Biochemist: The target is a resolvase from Ligilactobacillus equi: MLKPKEVSQILDVSVKTLQRWDAKGILVAQRTGHNRRFYSQDQIDKFLQNNSERLEIVSLKGLTSRQQAIIKDLLTDFRKANQVTR

The starting minibinder is: PSIEEKIEEKLEDAFNALASADLVIYEDENHVIIEPGEGYSEIDVEAARIVKEALELVVSAFKSGKIPDESLRKISKSRYRAFLERYRRAQ

In silico complex, binder last:
């Protein structure tokens, strides 16, 4: 039984993202008798191995602050491009 | 093709995919997350993959140290401007 903080460390995402993924059906948490979220090791292993939700994740680890700033500016442009047809 | 030309091509593909799909793109700690829109249509799933490929190429280029950071910044801005010009003309 893995708690959200433990899963957050394994997947290198925030607990807030885990809550979003649970709500969206991307990685659905199990619930204790006290309605607290937990995950099985099997769920996490399968998520890492196959990503059945078809989302994509790009790591920025190892980049300098300047390089990350350039990426963040590019993401702003990506979001604007994604809005041109809405 | 040079690494710059590959990056230009992949960014062009990414901007075109972004205009045709519904994606949610956000940052979380040391990651960029690209989610297909609700319903996970094949168009949105493929667009997410195309955007991921472009981003990973840029990240790889940064890590290689073979291209100045400012050159990558200029390429990214140039591809966005070119996309906007093409899109505006198609309206």
């Amino acid at each position: 039984m893995l708690k959200p903080k433990e899963v957050s460390q394994i997947l290198d995402v925030s607990v807030k993202t885990l809550q979003r993924w649970d709500a969206k059906g991307i990685l659905v948490a199990q619930r204790t008798g006290h309605n607290r979220r937990f995950y099985s090791q099997d769920q996490i292993d399968k998520f890492l191995q196959n990503n059945s939700e078809r989302l994509e994740i790009v790591s920025l680890k190892g980049l300098t602050s300047r390089q990350q700033a350039i990426i963040k500016d590019l993401l702003t442009d990506f979001r604007k491009a994604n809005q041109v047809t809405r | 093709p040079s690494i710059e030309e590959k990056i230009e091509e992949k960014l062009e593909d990414a901007f075109n995919a972004l205009a045709s799909a519904d994606l949610v793109i956000y940052e979380d700690e040391n990651h960029v997350i690209i989610e297909p829109g609700e319903g996970y249509s094949e168009i949105d799933v493929e667009a997410a993959r195309i955007v991921k490929e472009a981003l990973e190429l840029v990240v790889s280029a940064f890590k290689s140290g073979k291209i100045p950071d400012e050159s990558l910044r200029k390429i990214s801005k140039s591809r966005y401007r070119a996309f906007l010009e093409r899109y505006r003309r198609a309206q």

Structural biologist: Every structure and outcome here is computed; none comes from a binding measurement.

Biochemist: Binder Y26, in the first strand, touches target R20 and hydrogen-bonds to W21. Is Y26E predicted to be beneficial, detrimental or neutral?

Structural biologist: Neutral. Glutamate forms salt bridges with target R20 and K24, perhaps offsetting the lost ring and its bond to W21.

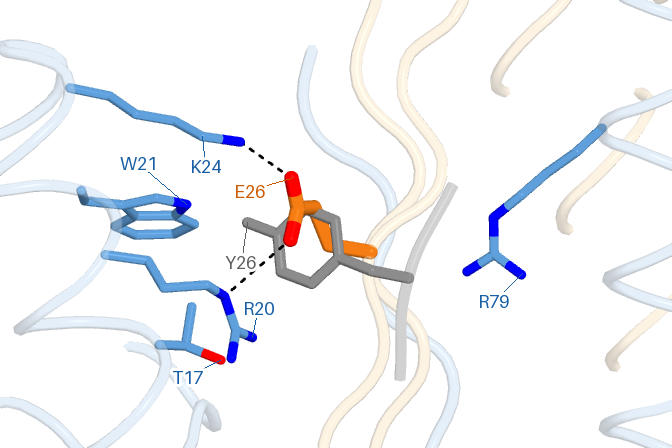
Y26E near target R20, W21 and K24, with the old side chain gray, the new one orange and target residues blue. Throughout, dashed lines are the polar contacts of just the one model drawn; the text goes by what most predictions agree on, which may be fewer bonds.

Biochemist: Would Y26E plus K66E, at a loop position without steady target contact, mature predicted affinity?

Structural biologist: No, it stays flat. E66 makes no lasting contact either, and E26 now merely touches target R20, so those salt bridges look unreliable.

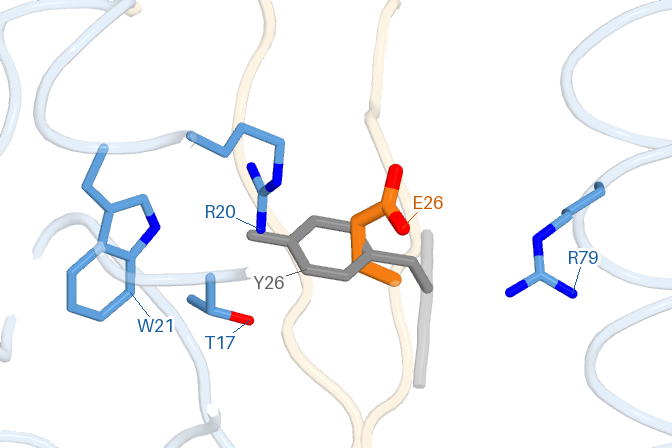
Y26E with target T17, R20, W21 and R79.

Biochemist: In the binder's first helix, L11 meets target L74 and F78. Second-strand V32 pairs with target V58 and touches L60 and L75. Does L11F with V32A improve or worsen predicted binding?

Structural biologist: Neither. F11 keeps the same partners. A32 loses target L60 but retains L75 and the backbone pairing, which may be enough.

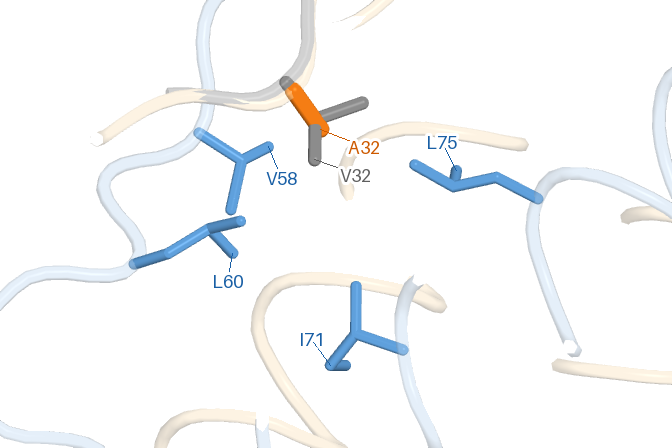
V32A with target V58, L60, I71 and L75.

Biochemist: Binder E56, in the second helix, rests against target V58. Does E56Y hurt?

Structural biologist: No, predicted binding is essentially unchanged. Tyrosine only grazes that valine, so the ring seems to add little.

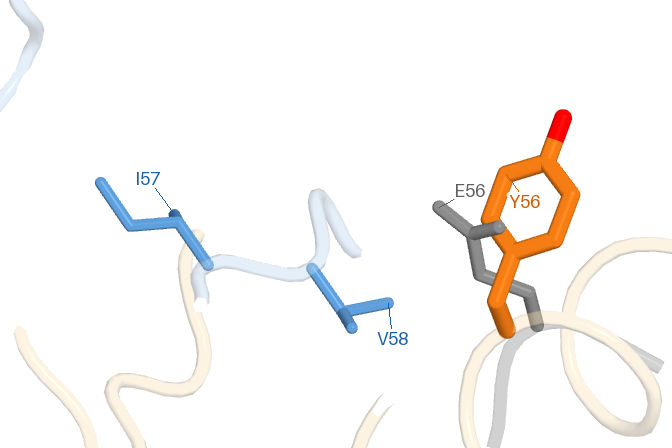
E56Y with target I57 and V58.

Biochemist: Binder loop residue L18 contacts target F78, A81 and N82. How would you label L18E?

Structural biologist: Neutral in the prediction. Glutamate loses target A81 but keeps the others and adds a backbone hydrogen bond to N82, possibly compensating.

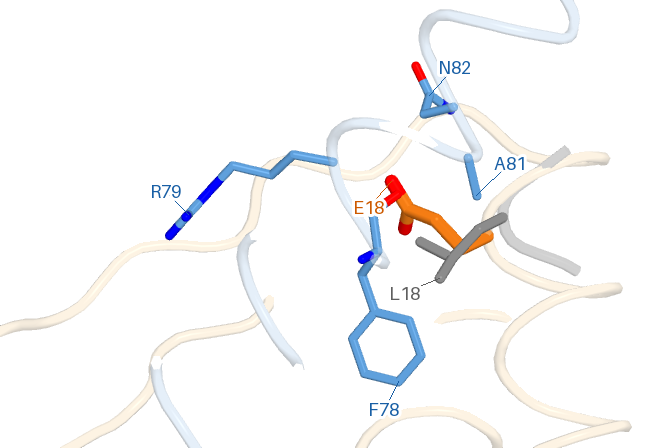
L18E with target F78, A81 and N82.

Biochemist: Binder loop residue N30 pairs with target L60's backbone and touches K61, while third-helix E70 forms a salt bridge with target R66. Would N30I with E70A mature affinity?

Structural biologist: No, predicted affinity erodes. The salt bridge disappears, and I30 pairs with target V58 and touches L60 and L75, suggesting a slipped strand. Either substitution could be responsible.

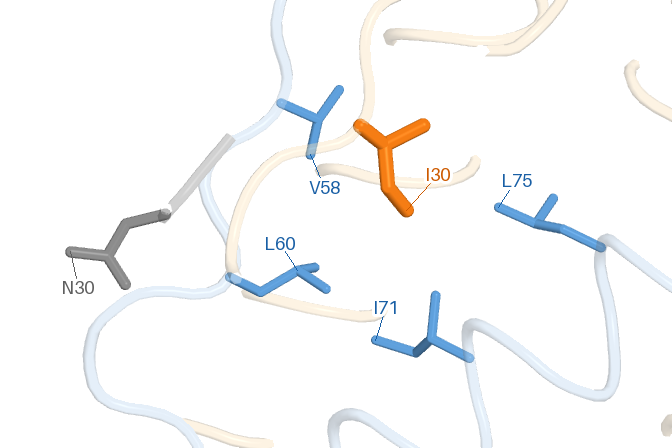
N30I, with the old binder overlaid on the new pose, near target V58, L60 and L75.

Biochemist: Binder I34, in the second strand, pairs with target E56's backbone. Does I34N improve or worsen things?

Structural biologist: Neither, by prediction. Asparagine adds a hydrogen bond to that backbone and preserves the pairing, which probably matters more than the side chain.

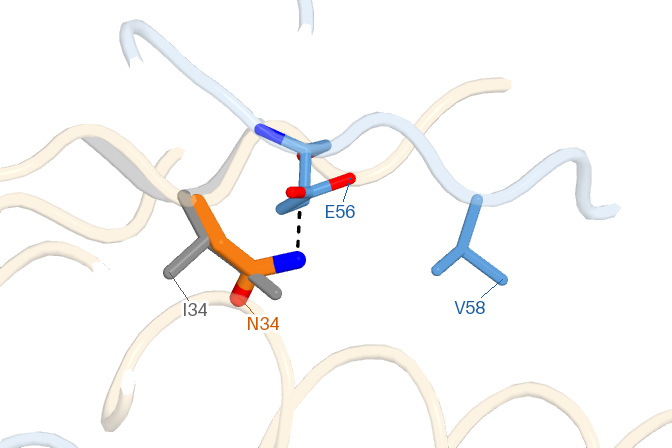
I34N with target E56 and V58.

Biochemist: Binder loop residue A19 makes a backbone hydrogen bond to target T85. Second-strand H31 bonds to target D12's backbone and touches I57 and S59. Does A19G with H31K hurt?

Structural biologist: No, it is predicted to help, and becomes the baseline. Both hydrogen bonds persist, and K31 trades target S59 for V13. A positive charge may suit the acidic D12, though glycine's contribution cannot be separated.

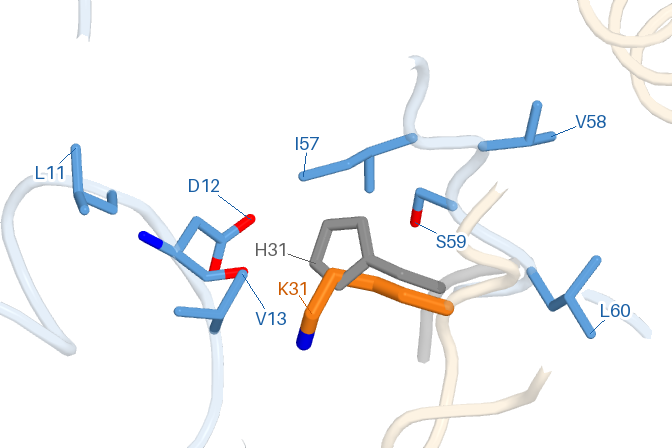
H31K with target D12, V13, I57 and S59.

Biochemist: Binder P36 sits in the second strand against target R54 and L55. Which label fits P36A?

Structural biologist: Beneficial in the model, so it joins the baseline. A36 makes a backbone hydrogen bond with target R54. Proline lacks an amide hydrogen, so replacing it probably lets the strand pairing extend.

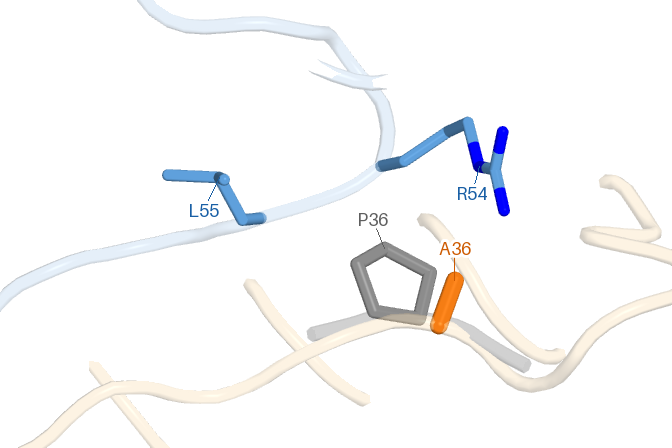
P36A with target R54 and L55.

Biochemist: Third-helix Y87 of the binder touches target V84 and T85 and bonds to V84's backbone. Is Y87F affinity-maturing?

Structural biologist: No, predicted affinity holds level. The ring keeps both neighbors, so the hydroxyl's bond appears dispensable.

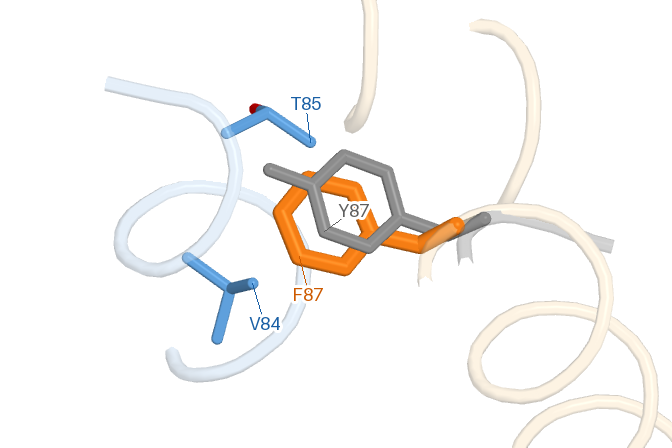
Y87F with target V84 and T85.

Biochemist: Binder I33, in the second strand, brushes target T17, W21, E56 and I57. Third-helix D69 hydrogen-bonds to target Q67. Does I33R with D69Y improve or worsen binding?

Structural biologist: It greatly worsens predicted binding. R33 lies against target V13 and I57, Y69 abandons Q67 for R66 and I70, and binder Y26 loses target R20 and W21. A long charged chain may fit poorly among hydrophobic neighbors, but neither substitution is isolated.

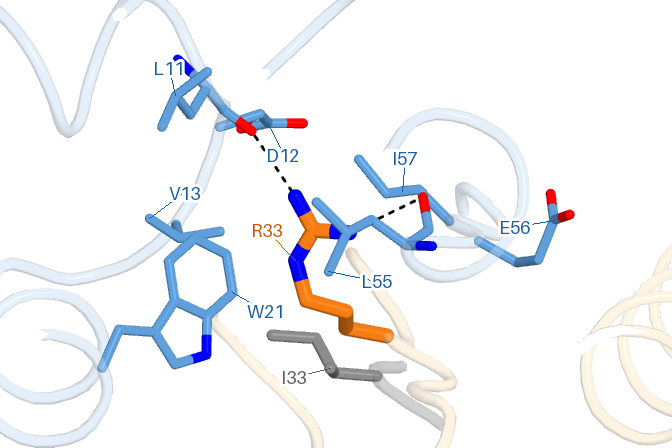
I33R with target V13, W21 and I57.

Biochemist: Back to binder E56, against target V58, and Y87, against target V84 and T85. Does E56P with Y87K hurt?

Structural biologist: Yes, predicted binding suffers. P56 still touches target V58, while K87 retains only V84. Proline may strain the helix, or the missing ring may matter.

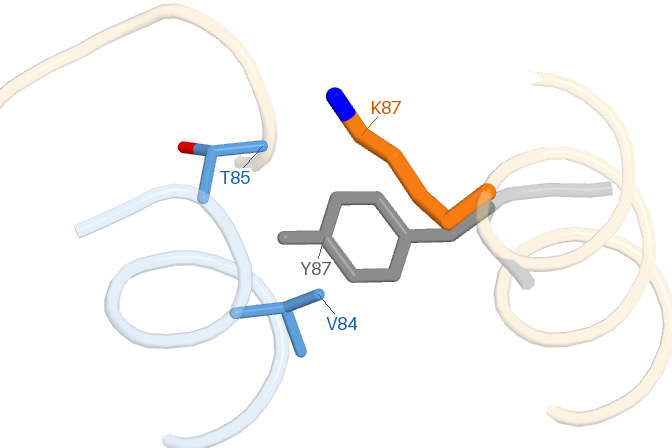
Y87K with target V84 and T85.

Biochemist: In the binder's third helix, R73 touches target I70, and Y80 touches target D77 and K80. Your label for R73F with Y80N?

Structural biologist: Neutral, as modelled. F73 adds target D73, and N80 loses target K80. Either both positions are tolerant or the effects cancel.

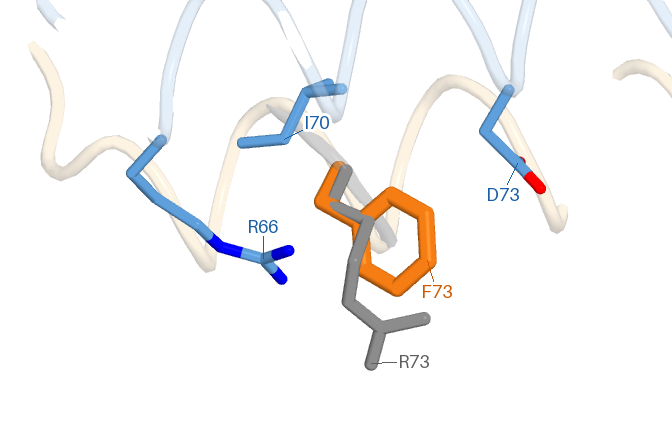
R73F with target R66, I70 and D73.

Biochemist: Binder V32 pairs with target V58 beside L60 and L75, and A36 pairs with target R54. Would V32Y with A36E mature affinity?

Structural biologist: No, predicted affinity falls. Both keep their partners, but binder E27 loses target K72 and L75. Tyrosine might crowd it, although A36E could also contribute.

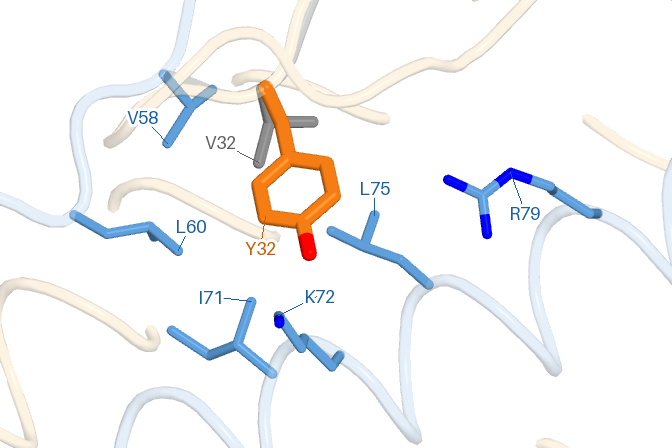
V32Y with target V58, L60, K72 and L75.

Biochemist: First-strand I25 of the binder touches target F78 and makes a backbone hydrogen bond to R79. Does I25Y improve or worsen binding?

Structural biologist: Predicted binding gets much worse. Tyrosine loses both interactions and only skims target R79, while binder L11 and G19 lose target F78 and T85, respectively. The ring is probably too bulky here.

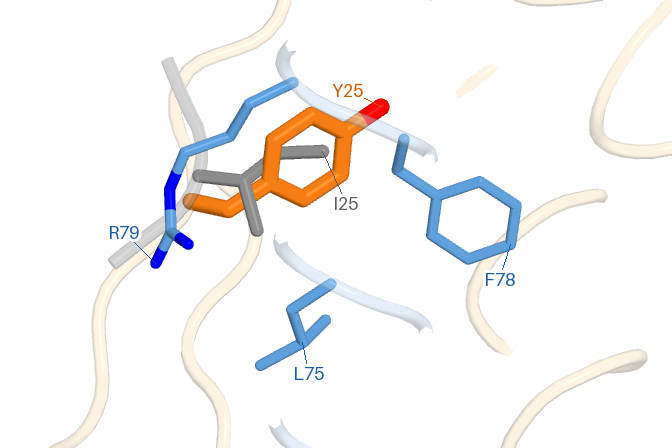
I25Y with target L75, F78 and R79.

Biochemist: In the binder loop before the first strand, S20 has no steady target contact and A21 makes a backbone hydrogen bond to target N82. Does S20N with A21R hurt?

Structural biologist: No, predicted binding improves, and both enter the baseline. N20 pairs with the backbones of target N82 and V84. R21 keeps the N82 bond and lies against target R86 despite their like charges. Binder D22 loses its salt bridge to R86, but new backbone bonds from binder N16, L18 and G19 may outweigh that. The pair shares the credit.

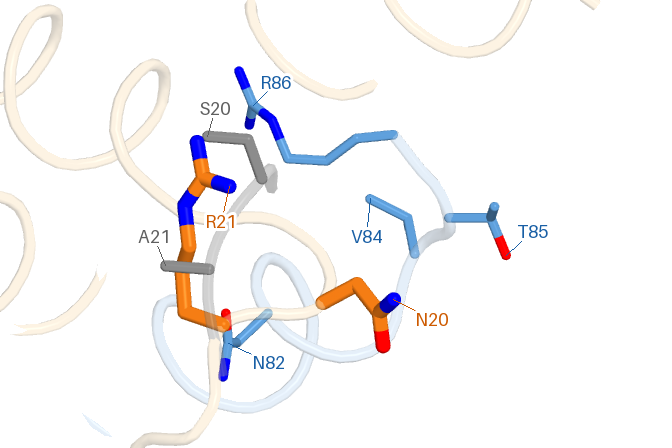
S20N and A21R with target N82, V84, T85 and R86.

Biochemist: Binder A36 pairs with target R54, and second-helix R49 grazes target E56. Which label for A36T with R49K?

Structural biologist: Neutral in the prediction, so the baseline stands. Threonine preserves the backbone pairing, and lysine contacts target E56 without apparent benefit.

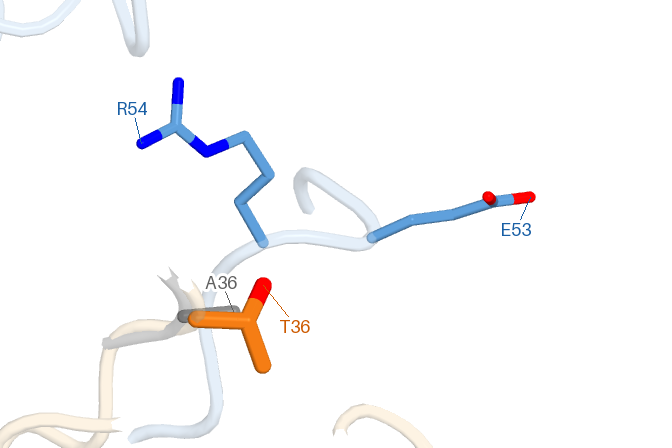
A36T with target E53 and R54.

Biochemist: Which variant is best overall?

Structural biologist: The one carrying A19G, S20N, A21R, H31K and P36A, with a confidently modelled interface and a predicted outcome far better than the start: PSIEEKIEEKLEDAFNALGNRDLVIYEDENKVIIEAGEGYSEIDVEAARIVKEALELVVSAFKSGKIPDESLRKISKSRYRAFLERYRRAQ

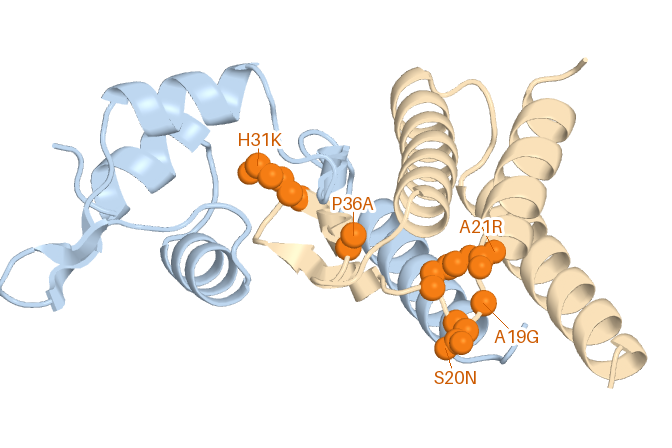
The final complex, with the target pale blue, the binder pale orange and side chains that differ from the start as orange spheres.

Biochemist: What does this target want from a binder?

Structural biologist: The predictions favor backbone pairing: binder positions 30, 32, 34 and 36 run along target L60, V58, E56 and R54, and the loop around 20 bonds to target N82, V84 and R86. They favor alanine or threonine at 36, lysine at 31 beside target D12 alongside G19, and the N20 and R21 pair.

Hydrophobic binder residues, including A14, F15, V51, L55 and F62, cover the target helix bearing I71, L74 and F78, with binder E70 and K77 supplying salt bridges. Those residues go untested individually. Binder positions 18, 26 and 34 tolerate polar replacements, and 87 accepts either tyrosine or phenylalanine.

The predictions most clearly disfavor tyrosine in place of I25 and proline at 36. They also argue against the pairs I33R with D69Y, N30I with E70A, V32Y with A36E, and E56P with Y87K, without showing which member is at fault.